# Recognizing a mixed surface on a Bacteroidota nucleotidyltransferase

A surface that mixes oily side chains with acids and exposed backbone poses a double problem: a binder must cover the nonpolar groups while replacing the hydrogen bonds that polar groups lose as water leaves. An antibody Fv faced such a site on a nucleotidyltransferase from Bacteroidota.

Target sequence: MISEVQKKVIVEKLYPFNPAMIGIFGSYARNEQTGKSDMDILVEFNKTVNLLDIIGVENALSESLGVKVDLVTSKFVHSYLAPHIKEDFQVIYHAEK

Starting Fv: VH: QVQLLESGGKLVKPGGSLRLSCAASGFTFSDYSMIWIRQAPGKGLEWISYIAGSSGVIIYADSLMGRFTISRDNAKNSLYLQMNSLRTEDTAVYYCARAAQIDIQYGDFSNVEEHWGQGTLVTVSS VL: DIVMTQSPLSLPVTPGEPASISCRSSQSIEYKFGIHVLEWYLQKPGQSPQLLIYLVSNRASGVPDRFSGSGSGTDFTLKISRVEAEDAGVYYCMQGVRGPMTFGGGTKVEIK

All structures and outcomes here came from a structural model and remain plausible but untested predictions. Binder residues carry HC (heavy chain) or LC (light chain), and all others belong to the target. Numbering is sequential along each chain.

The site centered on a helix bearing L51, L52, D53 and I55, flanked by P16 and F17 near CDR-H2 and by F76 and Y80 near CDR-L1. Each mutant was built on the best design so far, called the baseline, and compared with it.

## 1. HC G56→K

HC G56, in CDR-H2, only grazed P16 and F17. When binding was assessed, the lysine mutant was predicted to bind less strongly than the baseline and was dropped.

Lysine packed against both residues, but neighboring HC A52 and HC S54 lost their hold on the same patch, and HC Y50 lost its hydrogen bond to the D53 backbone. The long, charged side chain may have displaced its own loop.

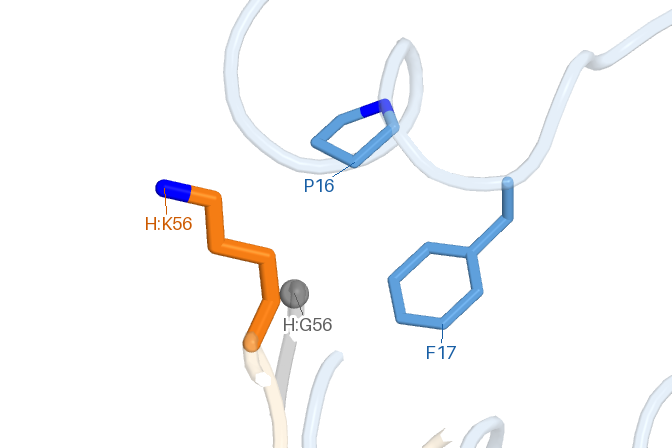
HC G56→K is shown with the old residue in gray, the new in orange, and target P16 and F17 in blue. Each close-up shows one of several predicted models, with close polar atoms joined by dashes; the description keeps to bonds found in a majority of the models.

## 2. HC S54→N

HC S54, in the same loop, rested against P16. The asparagine mutant was predicted to bind about as well, so the baseline stood.

Asparagine hydrogen-bonded to the P16 backbone and packed against P16 and F17. The cost of stripping water from its amide may have offset these gains.

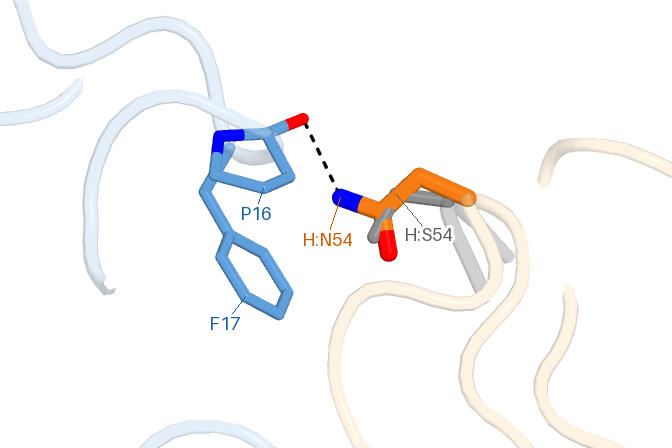
HC S54→N is shown beside P16 and F17.

## 3. LC Y31→V and LC K32→R

In CDR-L1, LC Y31 covered L51 and I55, while LC K32 formed salt bridges with E58 and D70 and hydrogen-bonded to the L71 backbone. Applied to the baseline, the pair disfavored binding in the model and was discarded.

Valine reached only I55. Arginine kept E58 and L71 but lost D70, and LC F33 left Y80. Either reduced nonpolar cover or poorer charge pairing could have been responsible.

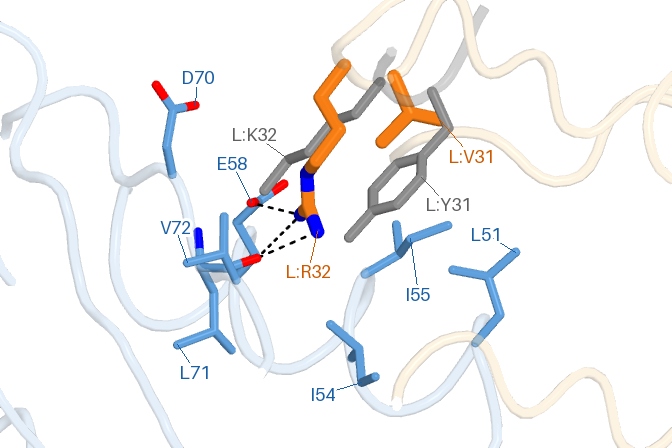
LC Y31→V and LC K32→R are shown with L51, I55, E58, D70 and L71.

## 4. HC V57→I

HC V57, in CDR-H2, lay against the target's F17, G56 and V57. With isoleucine in place, predicted binding was maintained, and the baseline kept valine.

Isoleucine held the helix contacts but lost F17, which HC S55 picked up. The extra carbon apparently redistributed the packing without improving it.

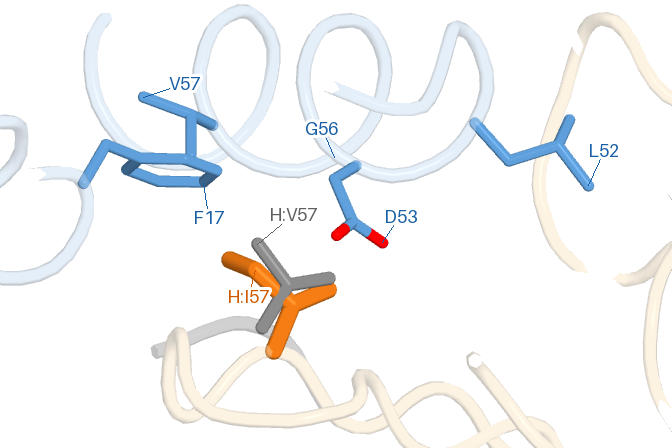
HC V57→I is shown with target F17, L52, D53, G56 and V57.

## 5. HC A52→S and HC G56→A

HC A52, also in CDR-H2, packed against F17, while HC G56 skimmed P16 and F17. In the model, these mutations rendered the binder no more or less sticky, and the pair was not kept.

The new alanine settled onto P16 and F17, but serine only brushed F17 and D53, and HC S54 left P16. Gains and losses around this patch may have cancelled.

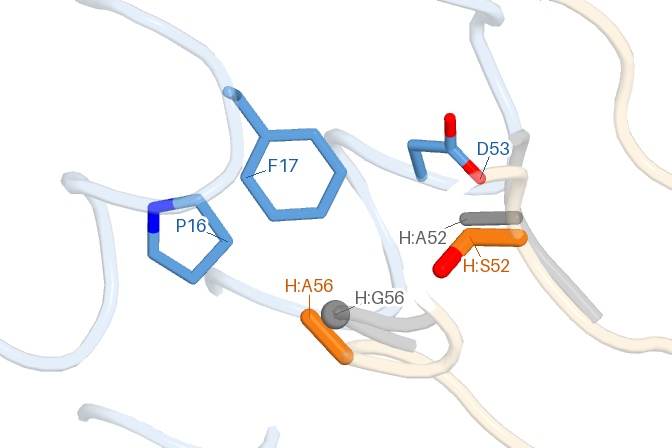
HC A52→S and HC G56→A are shown with P16, F17 and D53.

## 6. HC Q105→G

HC Q105, in CDR-H3, hydrogen-bonded to the F45 backbone and lay against F45 and T73. Carrying glycine, the Fv was predicted to be a weaker binder than the baseline, so glutamine stayed.

Glycine made no lasting contact, the pose shifted, and HC A52 and HC V57 both lost F17. Removing the side chain probably cost an anchor and loosened the loop.

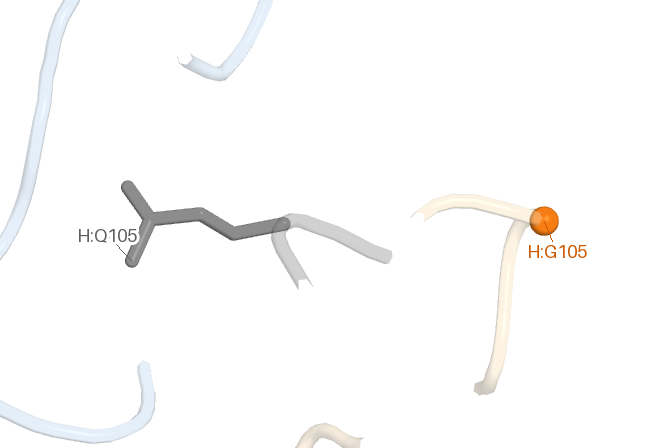
HC Q105→G is shown with the old binder laid onto the new pose.

## 7. HC Y106→K

The adjacent HC Y106 made only glancing contact with F45, N46 and K75. On assessment, the lysine mutant was expected to bind as strongly as the baseline and was not adopted.

Lysine merely brushed T48. Neither side chain was closely engaged, which probably explained the tolerance for such different chemistry.

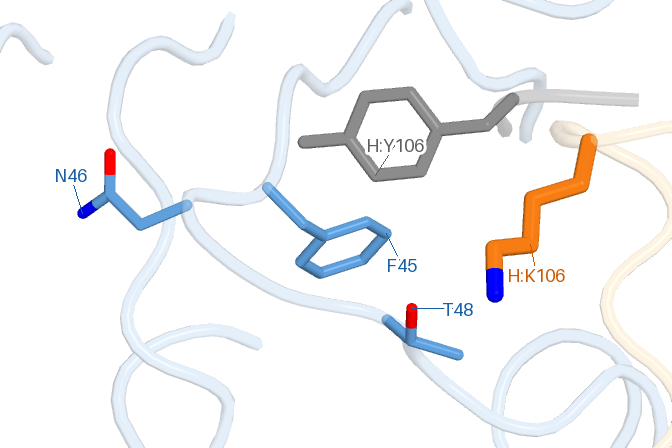
HC Y106→K is shown with F45, N46 and T48.

## 8. HC S54→N and HC G56→A

HC S54 leaned on P16, and HC G56 scarcely reached P16 and F17. The double mutant was predicted to bind the target better and became the baseline.

Asparagine hydrogen-bonded to the P16 backbone and met F17, while alanine packed against both rings. Some neighboring contacts lapsed, including that of HC A52 with F17. Asparagine alone had been neutral, as had alanine paired with HC A52→S. A backbone hydrogen bond and a compact methyl group may have reinforced each other, but alanine was never tested alone, so the credit could not be divided.

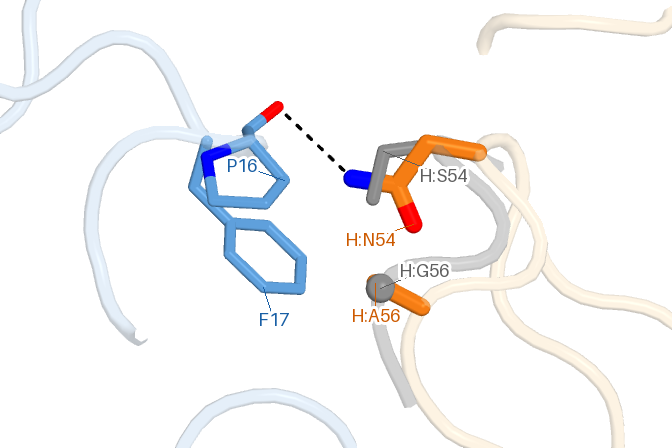
HC S54→N and HC G56→A are shown beside P16 and F17.

## 9. HC A99→K

HC A99, at the base of CDR-H3, lightly touched N50. Applied to the baseline, lysine favored binding in the model and was carried forward.

It packed against L52, and LC Y31 gained contact with E58. No new salt bridge to the target appeared, so the benefit plausibly came from lysine's hydrocarbon stem reaching a leucine that alanine could not.

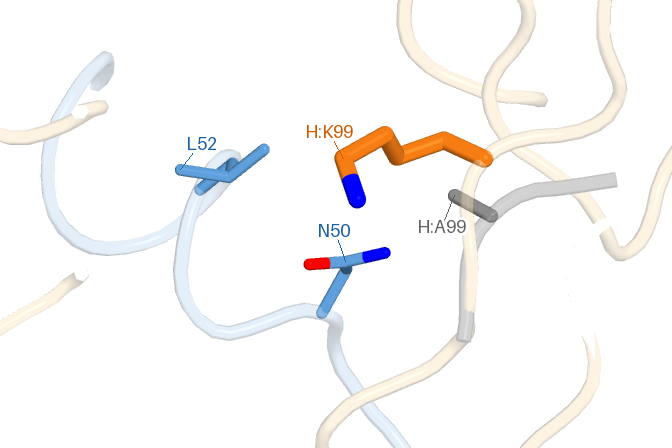
HC A99→K is shown with N50 and L52.

## 10. LC G96→A

LC G96, in CDR-L3, sat at the fringe of L52 and I55. With alanine applied, computed binding was maintained, leaving the baseline unchanged.

The methyl group met L52 while LC M101 lost it, suggesting that one nonpolar contact had simply replaced another.

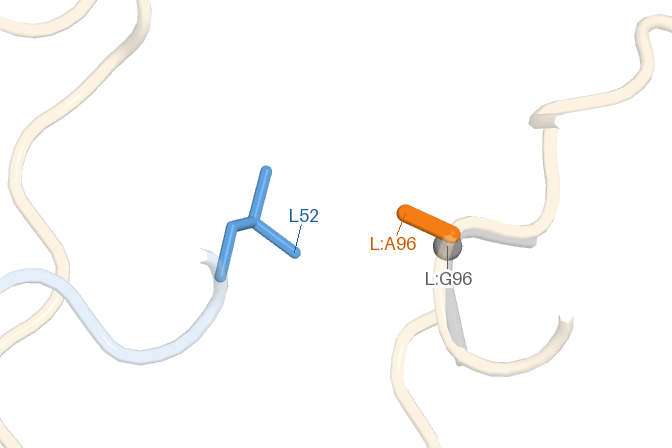
LC G96→A is shown beside L52.

## 11. HC I102→V and HC Q105→N

HC I102 shared a backbone-to-backbone hydrogen bond with L51, and HC Q105 engaged F45 and T73. Shortening both left the modelled binder about as sticky as before, and neither mutation was retained.

Valine preserved the backbone bond. Asparagine gave up F45 but hydrogen-bonded to T73 and the F76 backbone and rested on K75. Unlike glycine, a shorter amide seemed able to find alternative anchorage.

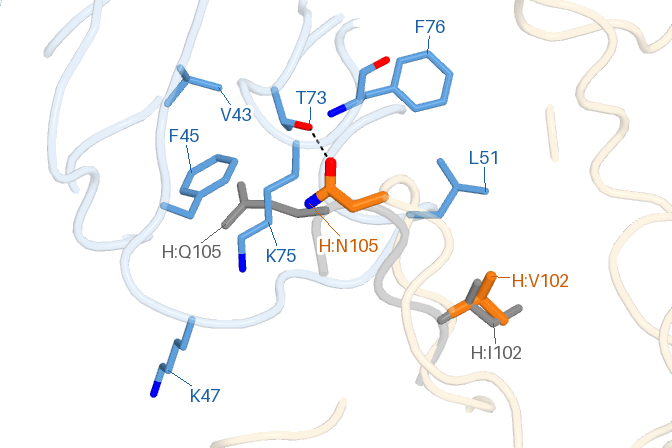
HC I102→V and HC Q105→N are shown with F45, L51, T73, K75 and F76.

## 12. LC Y31→M

In this baseline, LC Y31 spanned L51, I55, E58 and F76. Carrying methionine, the Fv was expected to be a weaker binder, and tyrosine stayed.

Methionine retained only I55, just as valine had in mutant 3. A broad aromatic ring apparently bridged these residues in a way that neither aliphatic side chain could.

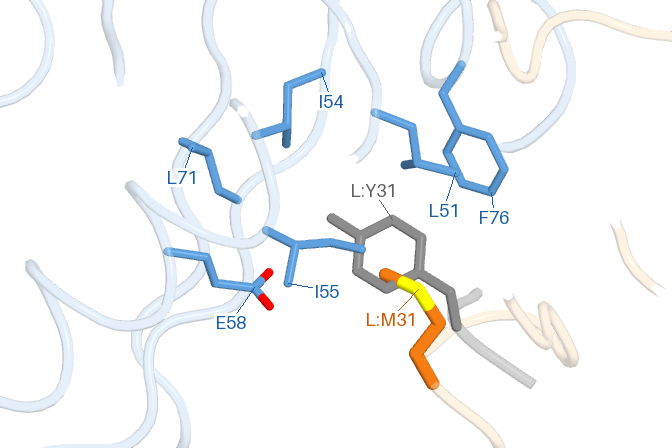
LC Y31→M is shown with L51, I55, E58 and F76.

## 13. HC A52→S

By now HC A52 only grazed D53. Assessed on its own, the serine mutant was predicted to bind as strongly as the baseline and was set aside.

Serine made faint contact with F17 and D53. Its hydroxyl found no steady hydrogen bond to the target and presumably had little to contribute.

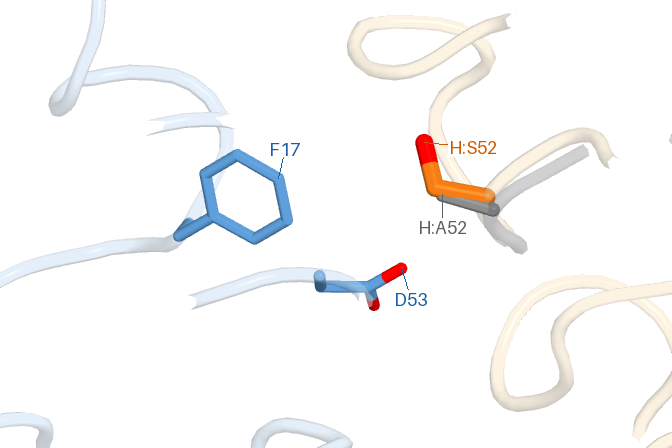
HC A52→S is shown with F17 and D53.

## 14. LC P100→R

LC P100, in CDR-L3, had no persistent contact with the target. The arginine mutant was predicted to bind better and became the baseline.

Arginine made no stable contact either, but the backbone of LC R98 gained a hydrogen bond to N59, while LC Y31 lost E58. Replacing the rigid proline may have let the loop adjust, although the contacts did not settle the cause.

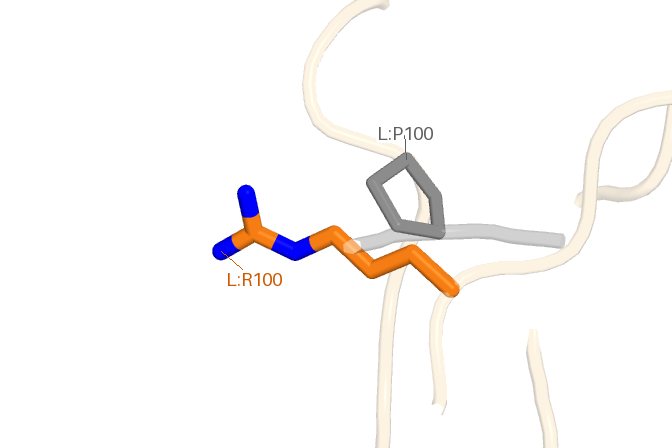
LC P100→R is shown with no target residue near enough to be drawn.

## 15. HC A52→S and LC I35→L

HC A52 skimmed F17 and D53, while LC I35, in CDR-L1, lay against F76. Applied to the baseline, the pair was binding-neutral in the model and was not kept.

Serine packed against F17, leucine held F76, and LC F33 reached L81. These added contacts may have been too peripheral to matter.

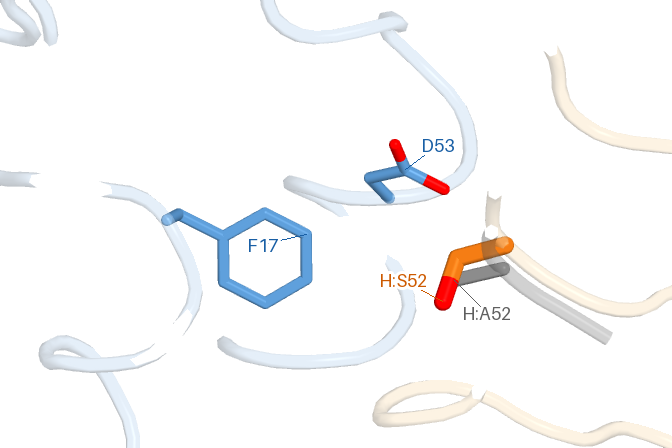
HC A52→S is shown beside F17 and D53.

## 16. LC I35→L

LC I35, resting on F76, was next mutated alone. With leucine applied, predicted binding was maintained, and the baseline kept isoleucine.

This time leucine had no steady contact with the target. The loss was perhaps tolerated because other binder residues also covered F76.

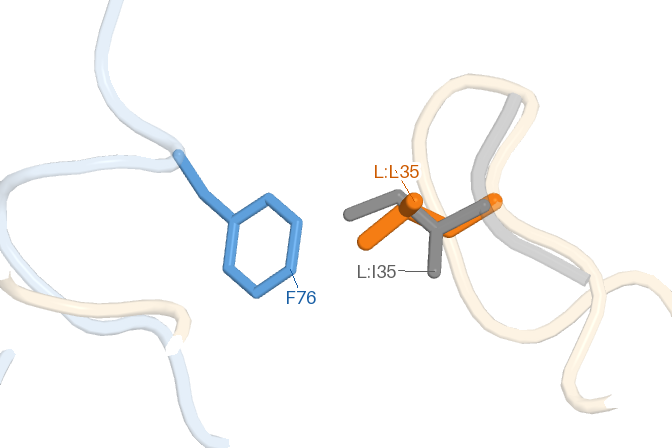
LC I35→L is shown beside F76.

## What the target asked of a binder

The best design carried HC S54→N, HC G56→A, HC A99→K and LC P100→R. It was predicted to bind far better than the starting Fv, and its interface was modelled with confidence.

Final Fv: VH: QVQLLESGGKLVKPGGSLRLSCAASGFTFSDYSMIWIRQAPGKGLEWISYIAGNSAVIIYADSLMGRFTISRDNAKNSLYLQMNSLRTEDTAVYYCARKAQIDIQYGDFSNVEEHWGQGTLVTVSS VL: DIVMTQSPLSLPVTPGEPASISCRSSQSIEYKFGIHVLEWYLQKPGQSPQLLIYLVSNRASGVPDRFSGSGSGTDFTLKISRVEAEDAGVYYCMQGVRGRMTFGGGTKVEIK

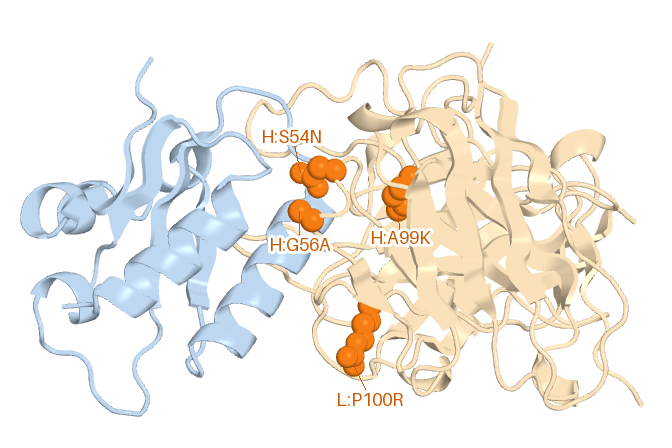
The final complex is shown with the target in pale blue, the binder in pale orange and the mutated side chains as orange spheres.

The modelled interface rested on a largely unchanged polar framework. HC S33 and HC Y50 hydrogen-bonded to D53, CDR-H3 bonded to T48, N50 and the L51 backbone, and LC K32 paired with E58 and D70. HC I104 and LC F33 supplied nonpolar cover around F76. Most of these residues were never mutated, so their individual importance remained an inference.

Around that framework, the predictions favored an aromatic ring at LC 31 over L51 and I55, and an amide side chain at HC 105 near T73. They also favored asparagine at HC 54 together with alanine at HC 56 against P16 and F17, the reach of lysine at HC 99 toward L52, and arginine over proline at LC 100, outside the direct contacts.

They disfavored lysine at HC 56, glycine at HC 105 and the aliphatic replacements tried at LC 31. Small swaps at HC 52, HC 57, LC 35 and LC 96 brought no predicted gain, and a new contact often came at the expense of an existing one.